The target is a CHAP domain-containing protein from Clostridium botulinum: MNKRRGLIQYRNGENEKPKVDDLLVFTDTEFGHVVIVTEVGDDYIEVIQQNMGSSSRDKFTLKYKNKKYFIGGKRSPAGWLRKANYN

The starting binder is a nanobody of 116 residues: QVQLVESGGGLVQPRGSLRLSCAASGFIFEFYRMSWYRQAPGKEREMVSTISPRGNSTNYSDSVKGRFTISRDNAKNTVYLHMNSLKPEDTAVYYCNAQLLGLNPWGQGTQVTVSS

Predicted structure:
């Protein structure tokens, strides 16, 4: 379990299913960025991202195989962050 | 626990070389942009070099450009600073830093001393 400042970190392609409000982490840019999961369907993920005072929606594939979850499409996140419970 | 541990500092003569290492644990290293900073006595901490999460983009301060090289090995959770052509002005405590959103842990630092 990768906890840090109340955020649990999950790698793409492991056994934890993404959930609404997770932050998808993209590392394919110099600074990286995150987007917020707004919907989890059977084979898709919808997100919203904020860019300089505007918002845009995007959609990614969600695959489940060999008991692992993969978010993909033309662009794949490295993983996602989730707010930790205080237990 | 989140940790960044620097090593490889020491005393070196001018025009010498050193390799600094920073070992990371307690977080998913490949999510983070990594940086080296340094602080000399009586001076503000300054950025030395940065490297993107995948290692495919690097940046350097003007004072070290051409002499220092940053690299990372995501399989070993380690970032490096190869320092060549060292000058007395490079004398400082060197700090490793990781960045993802506001999650910016720092190492304890390693002393580099370049004596004439």

The site has two parts. Target strands supply the nonpolar Val25, Val34, Ala78 and Leu81, along with Gly79, Gln9, Tyr10 and Arg11, and these meet the binder's CDR1 and CDR3 loops. A mostly polar target loop, from Thr27 to Phe31, faces CDR2. Numbering is sequential along each chain and follows no antibody scheme. All structures and outcomes here come from computation, and none from experiment.

Q: The first trial changes binder proline 53 to glycine in CDR2. Keep or toss, going by predicted binding?

A: Keep; predicted binding improves, and this becomes the current lead. Pro53 rests against target Thr27, which Gly53 only grazes. Next door, binder Arg54 trades its earlier hydrogen bonds with Thr27 for one between the two backbones, and binder Asn56 gains a bond to the backbone of target Asp28. Glycine's flexibility may let CDR2 align better with the target loop.

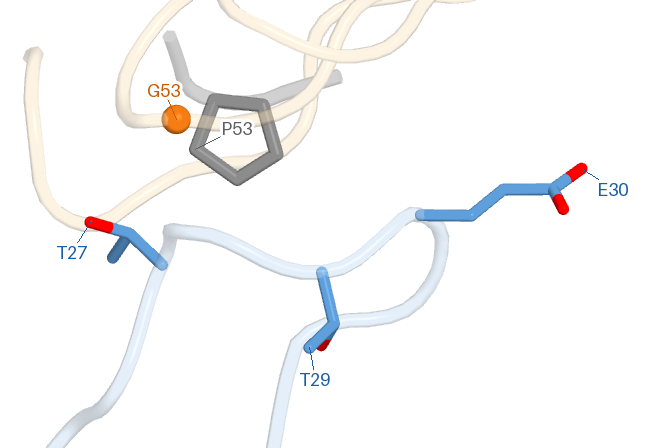
Binder proline 53 to glycine is shown near target Thr27, Thr29 and Glu30, with the old side chain gray, the new residue orange and target residues blue. Throughout, dashed lines are the polar contacts of just the one model drawn; only those that persist from model to model count as bonds in the text.

Q: Can you say whether changing binder isoleucine 28 to histidine in CDR1 and serine 52 to arginine in CDR2 raises predicted binding?

A: It doesn't; it lowers it sharply. In the current lead, Ile28 lies against target Gln9, Tyr10 and Arg11 and hydrogen-bonds to Gln9 through its backbone, while Ser52 skims the target loop. The variant cannot be placed reliably on the target, and neither substitution can be blamed alone.

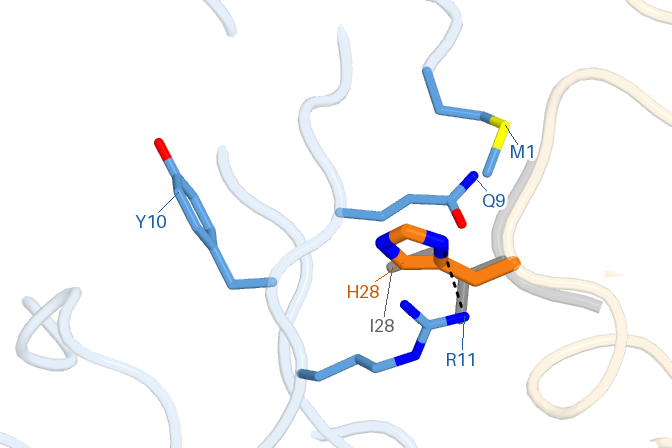
Binder isoleucine 28 to histidine is shown with target Gln9, Tyr10 and Arg11.

Q: Is binder leucine 101 to phenylalanine, in CDR3, expected to enhance or reduce affinity?

A: It is expected to reduce it. Both side chains touch target Val34, so the contacts do not explain the loss. A flat ring may fit there less comfortably than leucine.

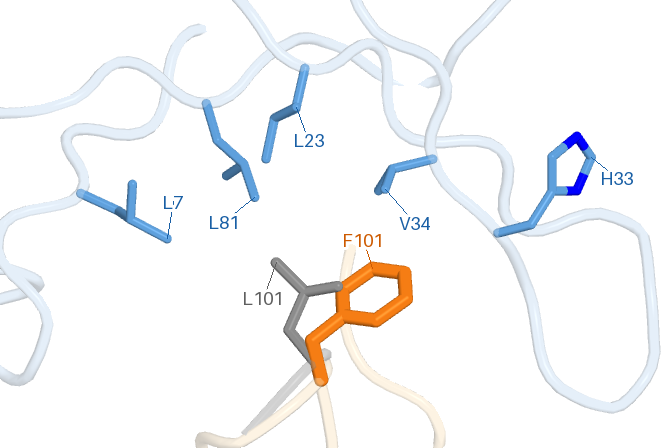
Binder leucine 101 to phenylalanine is shown with target Leu7, Leu23, Val34 and Leu81.

Q: Does binder leucine 103 to glycine, also in CDR3, reduce affinity for the target?

A: Yes, predicted affinity falls steeply. Leu103 leans on target Arg5 in the current lead, whereas the variant has no dependable bound arrangement. Glycine removes the side chain and may also loosen CDR3.

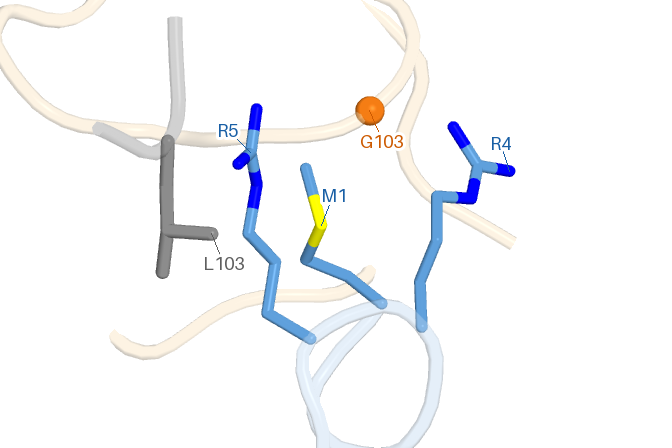
Binder leucine 103 to glycine is overlaid on the earlier design's pose, near target Met1, Arg4 and Arg5.

Q: Binder phenylalanine 31 to isoleucine, in CDR1: keep or toss?

A: Toss; modelled binding is much worse. The binder's Phe31 spans target Gln9, Val25, Ala78, Gly79 and Leu81, but Ile31 reaches only Gln9 and Ala78. Binder Leu101 also loses target Val34. Isoleucine branches close to the backbone, which may keep it from settling into this patch.

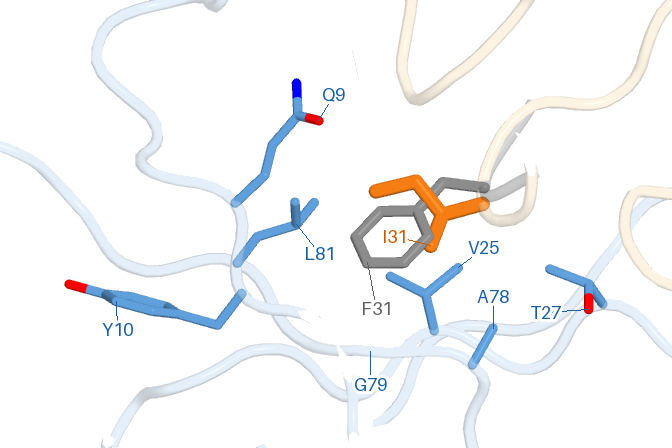
Binder phenylalanine 31 to isoleucine is shown with target Gln9, Val25, Ala78, Gly79 and Leu81.

Q: Would you say that binder phenylalanine 31 to leucine raises predicted binding?

A: It does, and Leu31 joins Gly53 in the current lead. Leucine keeps the ring's partners except target Leu81. Elsewhere, binder Tyr32 now nestles against target Gln9, and binder Leu100 against target Val25. Leucine branches farther out than isoleucine, so it may fill the patch while letting its neighbours approach.

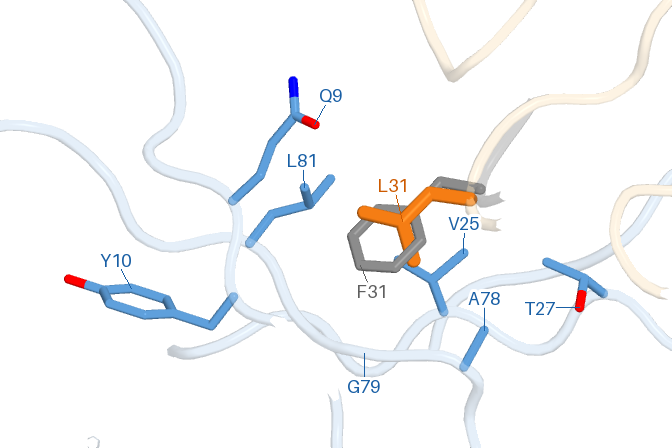
Binder phenylalanine 31 to leucine is shown with target Gln9, Val25, Ala78, Gly79 and Leu81.

Q: Are binder threonine 50 to proline and serine 52 to asparagine, made together in CDR2, expected to enhance or reduce affinity?

A: They are expected to enhance it, and both enter the current lead. Position 50 makes no lasting target contact before or after. Where Ser52 only brushes the target loop, Asn52 hydrogen-bonds to the backbone of target Thr27 and Thr29 and sits against Thr29 and Glu30, although binder Asn56 and Asn59 lose hydrogen bonds to that loop. An amide suits exposed backbone, but this trial cannot separate its contribution from the proline's.

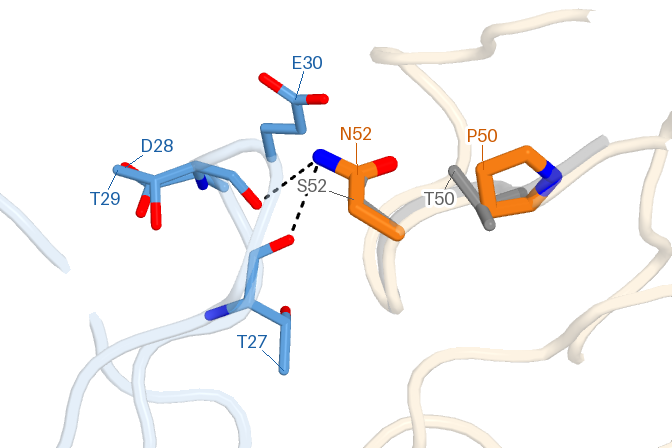
Binder serine 52 to asparagine and threonine 50 to proline are shown with target Thr27 through Glu30.

Q: Does changing binder isoleucine 28 to proline and asparagine 52 to tyrosine reduce affinity?

A: Yes, computed affinity drops greatly, and no trustworthy complex emerges. Proline lacks a backbone NH and could disrupt Ile28's bond to target Gln9, while bulky tyrosine is unlikely to reproduce Asn52's bonds to the target loop. Either or both may be responsible.

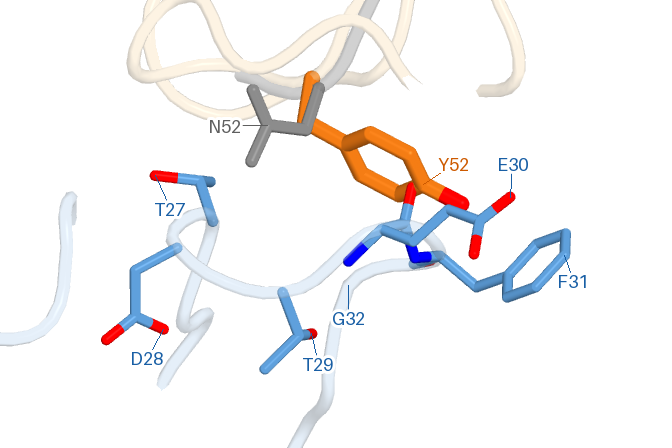
Binder asparagine 52 to tyrosine is overlaid on the earlier design's pose, beside target Thr27 through Gly32.

Q: Binder phenylalanine 27 to tyrosine in CDR1, with leucine 100 to phenylalanine in CDR3: keep or toss?

A: Toss; predicted binding worsens greatly. Position 27 loses its faint touch on target Gln9, while Phe100 retains leucine's partners, target Val25 and Leu81. However, binder Ile28 loses its backbone bond to target Gln9, and binder Leu31 leaves target Gly79. The added bulk of the pair may displace CDR1, outweighing new hydrogen bonds elsewhere.

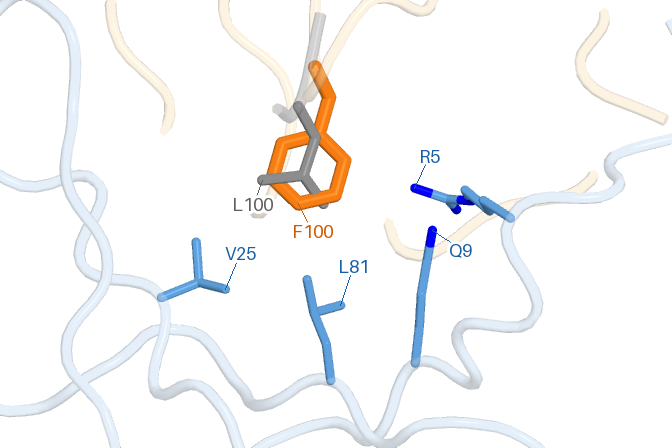
Binder leucine 100 to phenylalanine is shown with target Arg5, Gln9, Val25 and Leu81.

Q: Can you say whether binder isoleucine 28 to tryptophan, with arginine 54 to threonine in CDR2, raises predicted binding?

A: It doesn't; it lowers it by a wide margin. Trp28 keeps the bond to target Gln9 but loses target Tyr10, and binder Leu31 parts from target Val25. Thr54 preserves the backbone pairing with target Thr27 and adds further hydrogen bonds to it. These apparently cannot offset poorer packing on the strands, though neither substitution is tested alone.

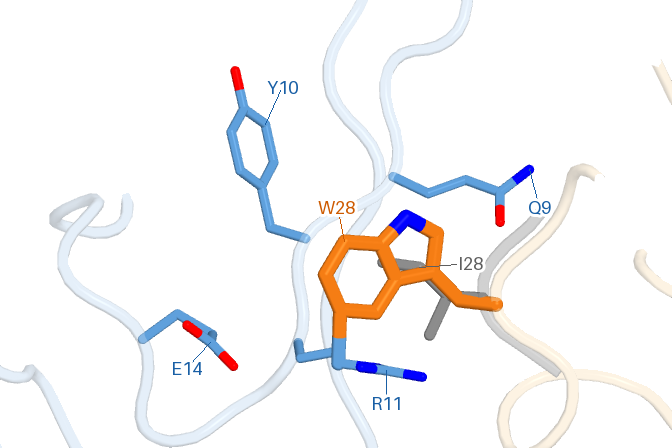
Binder isoleucine 28 to tryptophan is shown with target Gln9, Tyr10, Arg11 and Glu14.

Q: Is changing binder asparagine 52 to serine and glycine 53 to proline, their starting identities, expected to enhance or reduce affinity?

A: It is expected to reduce it greatly. Ser52 gives up asparagine's bonds to the target backbone and merely grazes target Glu30. Pro53 regains its seat on target Thr27, but binder Leu31 loses target Gln9 and Gly79. This suggests that the shape of CDR2 influences how CDR1 sits.

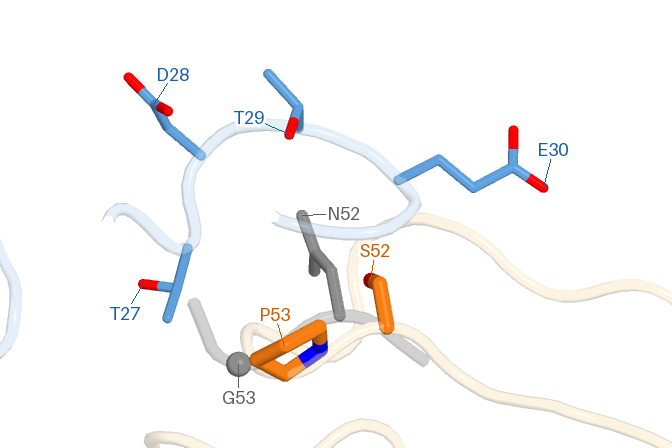
Binder asparagine 52 to serine and glycine 53 to proline are shown with target Thr27 through Glu30.

Q: Does binder leucine 31 to glutamate reduce affinity?

A: Yes, predicted affinity plunges. Leu31 lies against target Gln9, Val25, Ala78 and Gly79, whereas the variant finds no convincing position on the target. Burying a charge against this largely nonpolar patch is probably costly.

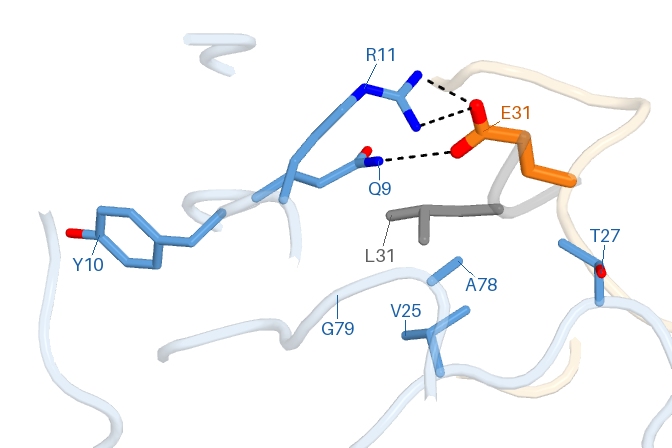
Binder leucine 31 to glutamate is shown with target Gln9, Val25, Ala78 and Gly79.

Q: Binder leucine 100 to proline: keep or toss?

A: Toss; computed binding is far weaker. Leu100 covers target Val25 and Leu81, but Pro100 holds no stable contact. Binder Arg33 also loses its bond to the backbone of target Glu30. Proline probably lacks the reach and may bend CDR3.

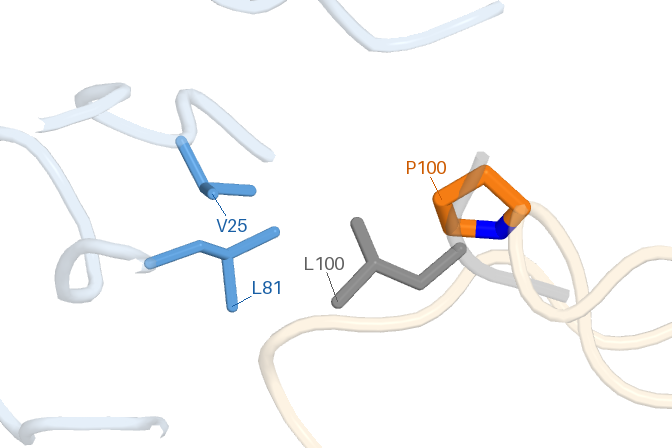
Binder leucine 100 to proline is shown with target Val25 and Leu81.

Q: Would you say that binder serine 57 to valine, in CDR2, raises predicted binding?

A: It doesn't; predicted binding is about flat, and the current lead stays. Valine turns serine's glancing touch on target Glu30 into a fuller contact, but a nonpolar group may gain little beside a charged side chain.

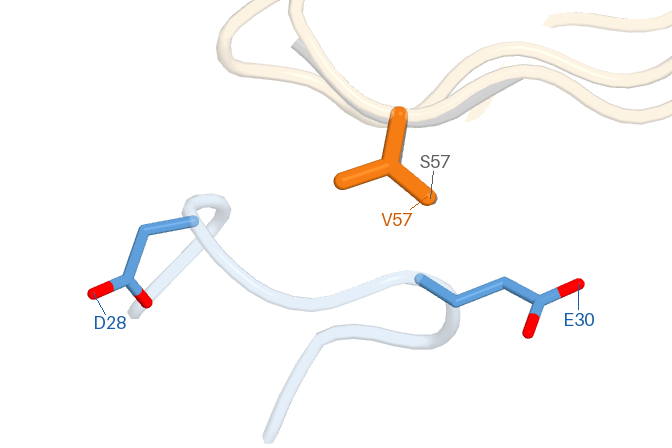
Binder serine 57 to valine is shown with target Asp28 and Glu30.

Q: Is binder serine 57 to arginine expected to enhance or reduce affinity?

A: It is expected to do neither, so Ser57 stays. Arg57 lies along target Glu30 without forming a salt bridge, despite their opposite charges. With such different side chains faring alike, this position seems peripheral.

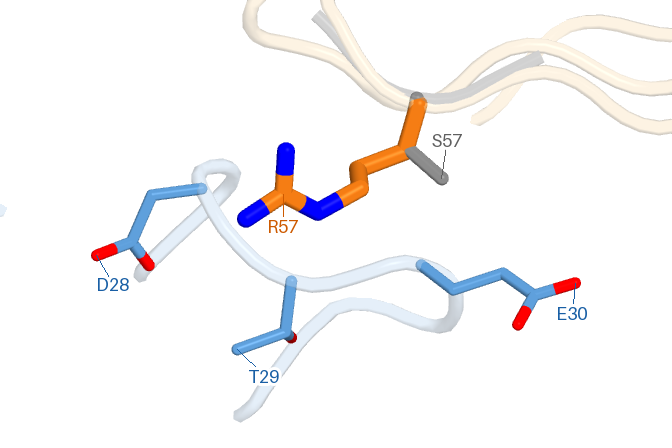
Binder serine 57 to arginine is shown with target Asp28, Thr29 and Glu30.

Q: Does binder leucine 31 to phenylalanine, the starting residue, reduce affinity?

A: No, predicted affinity seems steady, and the current lead retains leucine. The ring keeps leucine's partners and adds target Leu81, while binder Glu30 stops packing against target Arg11. Leucine's earlier advantage does not reappear, perhaps because CDR2 has since changed.

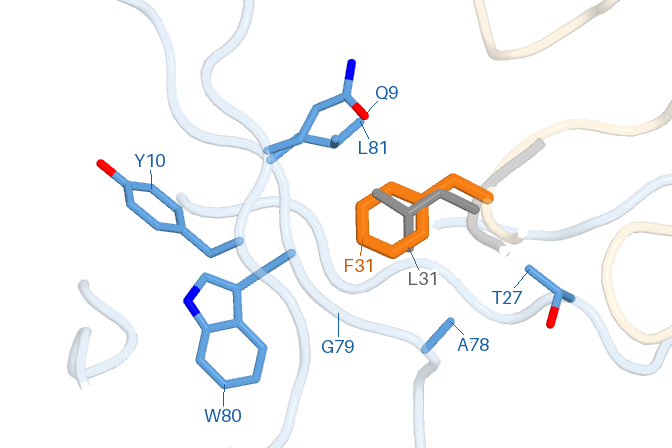
Binder leucine 31 to phenylalanine is shown with target Gln9, Ala78, Gly79 and Leu81.

Q: Binder leucine 100 to tyrosine: keep or toss?

A: Toss; modelled binding worsens markedly. Tyr100 loses leucine's hold on target Val25 and Leu81, and binder Leu101 comes away from target Val34. A large ring with a polar tip may be hard to accommodate on this hydrophobic surface.

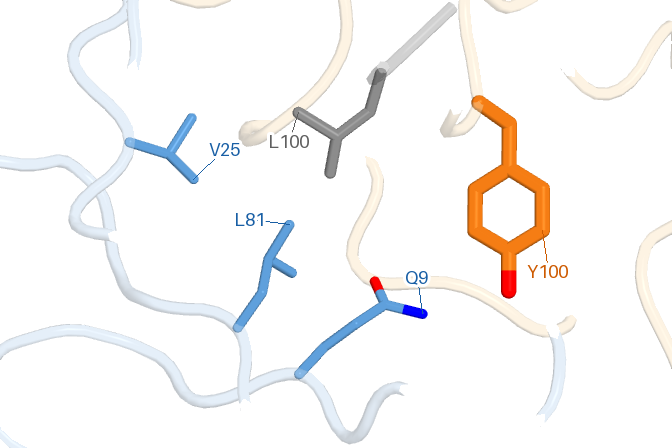
Binder leucine 100 to tyrosine is shown with target Gln9, Val25 and Leu81.

Q: Can you say whether binder leucine 31 to aspartate raises predicted binding?

A: It doesn't; it lowers it severely, leaving the binder's placement uncertain. Aspartate is charged like glutamate and shorter still, so it is probably a poor replacement for leucine against target Val25, Ala78 and Gly79.

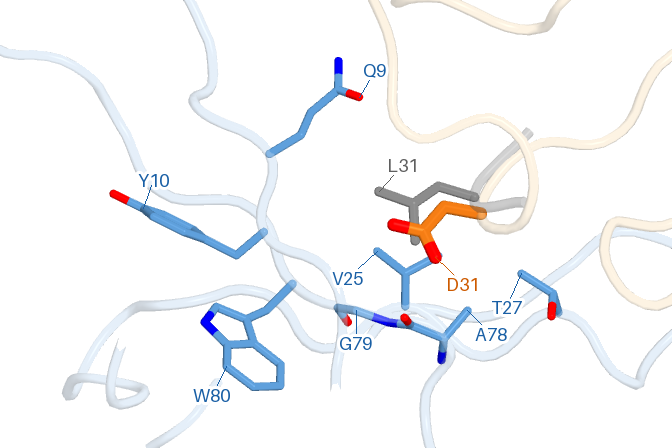
Binder leucine 31 to aspartate is overlaid on the earlier design's pose, near target Gln9, Val25, Ala78 and Gly79.

The best design overall comes from the seventh trial and combines phenylalanine 31 to leucine, threonine 50 to proline, serine 52 to asparagine and proline 53 to glycine. It is predicted to bind far better than the starting nanobody, and its interface is modelled with confidence.

Its sequence is: QVQLVESGGGLVQPRGSLRLSCAASGFIFELYRMSWYRQAPGKEREMVSPINGRGNSTNYSDSVKGRFTISRDNAKNTVYLHMNSLKPEDTAVYYCNAQLLGLNPWGQGTQVTVSS

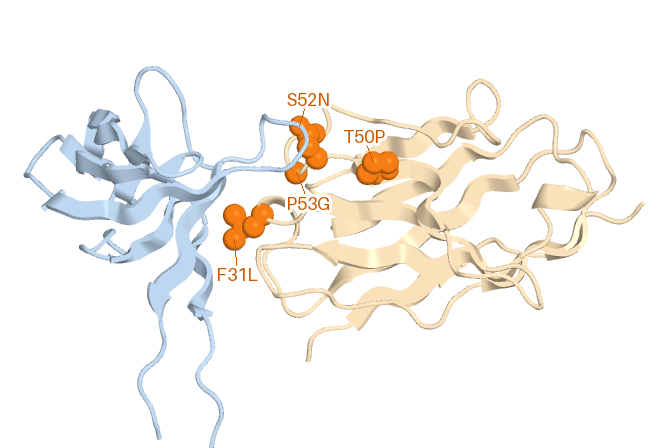
The whole final complex is shown with the target pale blue, the binder pale orange and side chains that differ from the start as orange spheres.

Against this target's strands, the predictions favor hydrophobic side chains of particular shapes: leucine or phenylalanine at binder position 31, and leucines at 100 and 101 to cover target Val25, Leu81 and Val34. Beside them, binder Ile28 lies along target Gln9 to Arg11, binder Tyr32 hydrogen-bonds to target Gln9, and binder Glu30 forms a salt bridge with target Arg11. Against the target's polar loop, they favor hydrogen bonds to the backbone, made by binder Arg33, Asn52 and the main chain of Arg54. Glycine is preferred at binder position 53, Asn52 is supported only together with Pro50, and position 57 accepts serine, valine or arginine.

In the binder, the predictions disfavor acidic residues or isoleucine at 31, proline or tyrosine at 100, phenylalanine at 101 and glycine at 103. Replacing Ile28 or Asn52, or placing phenylalanine at 100, also looks risky, although that evidence comes only from paired substitutions.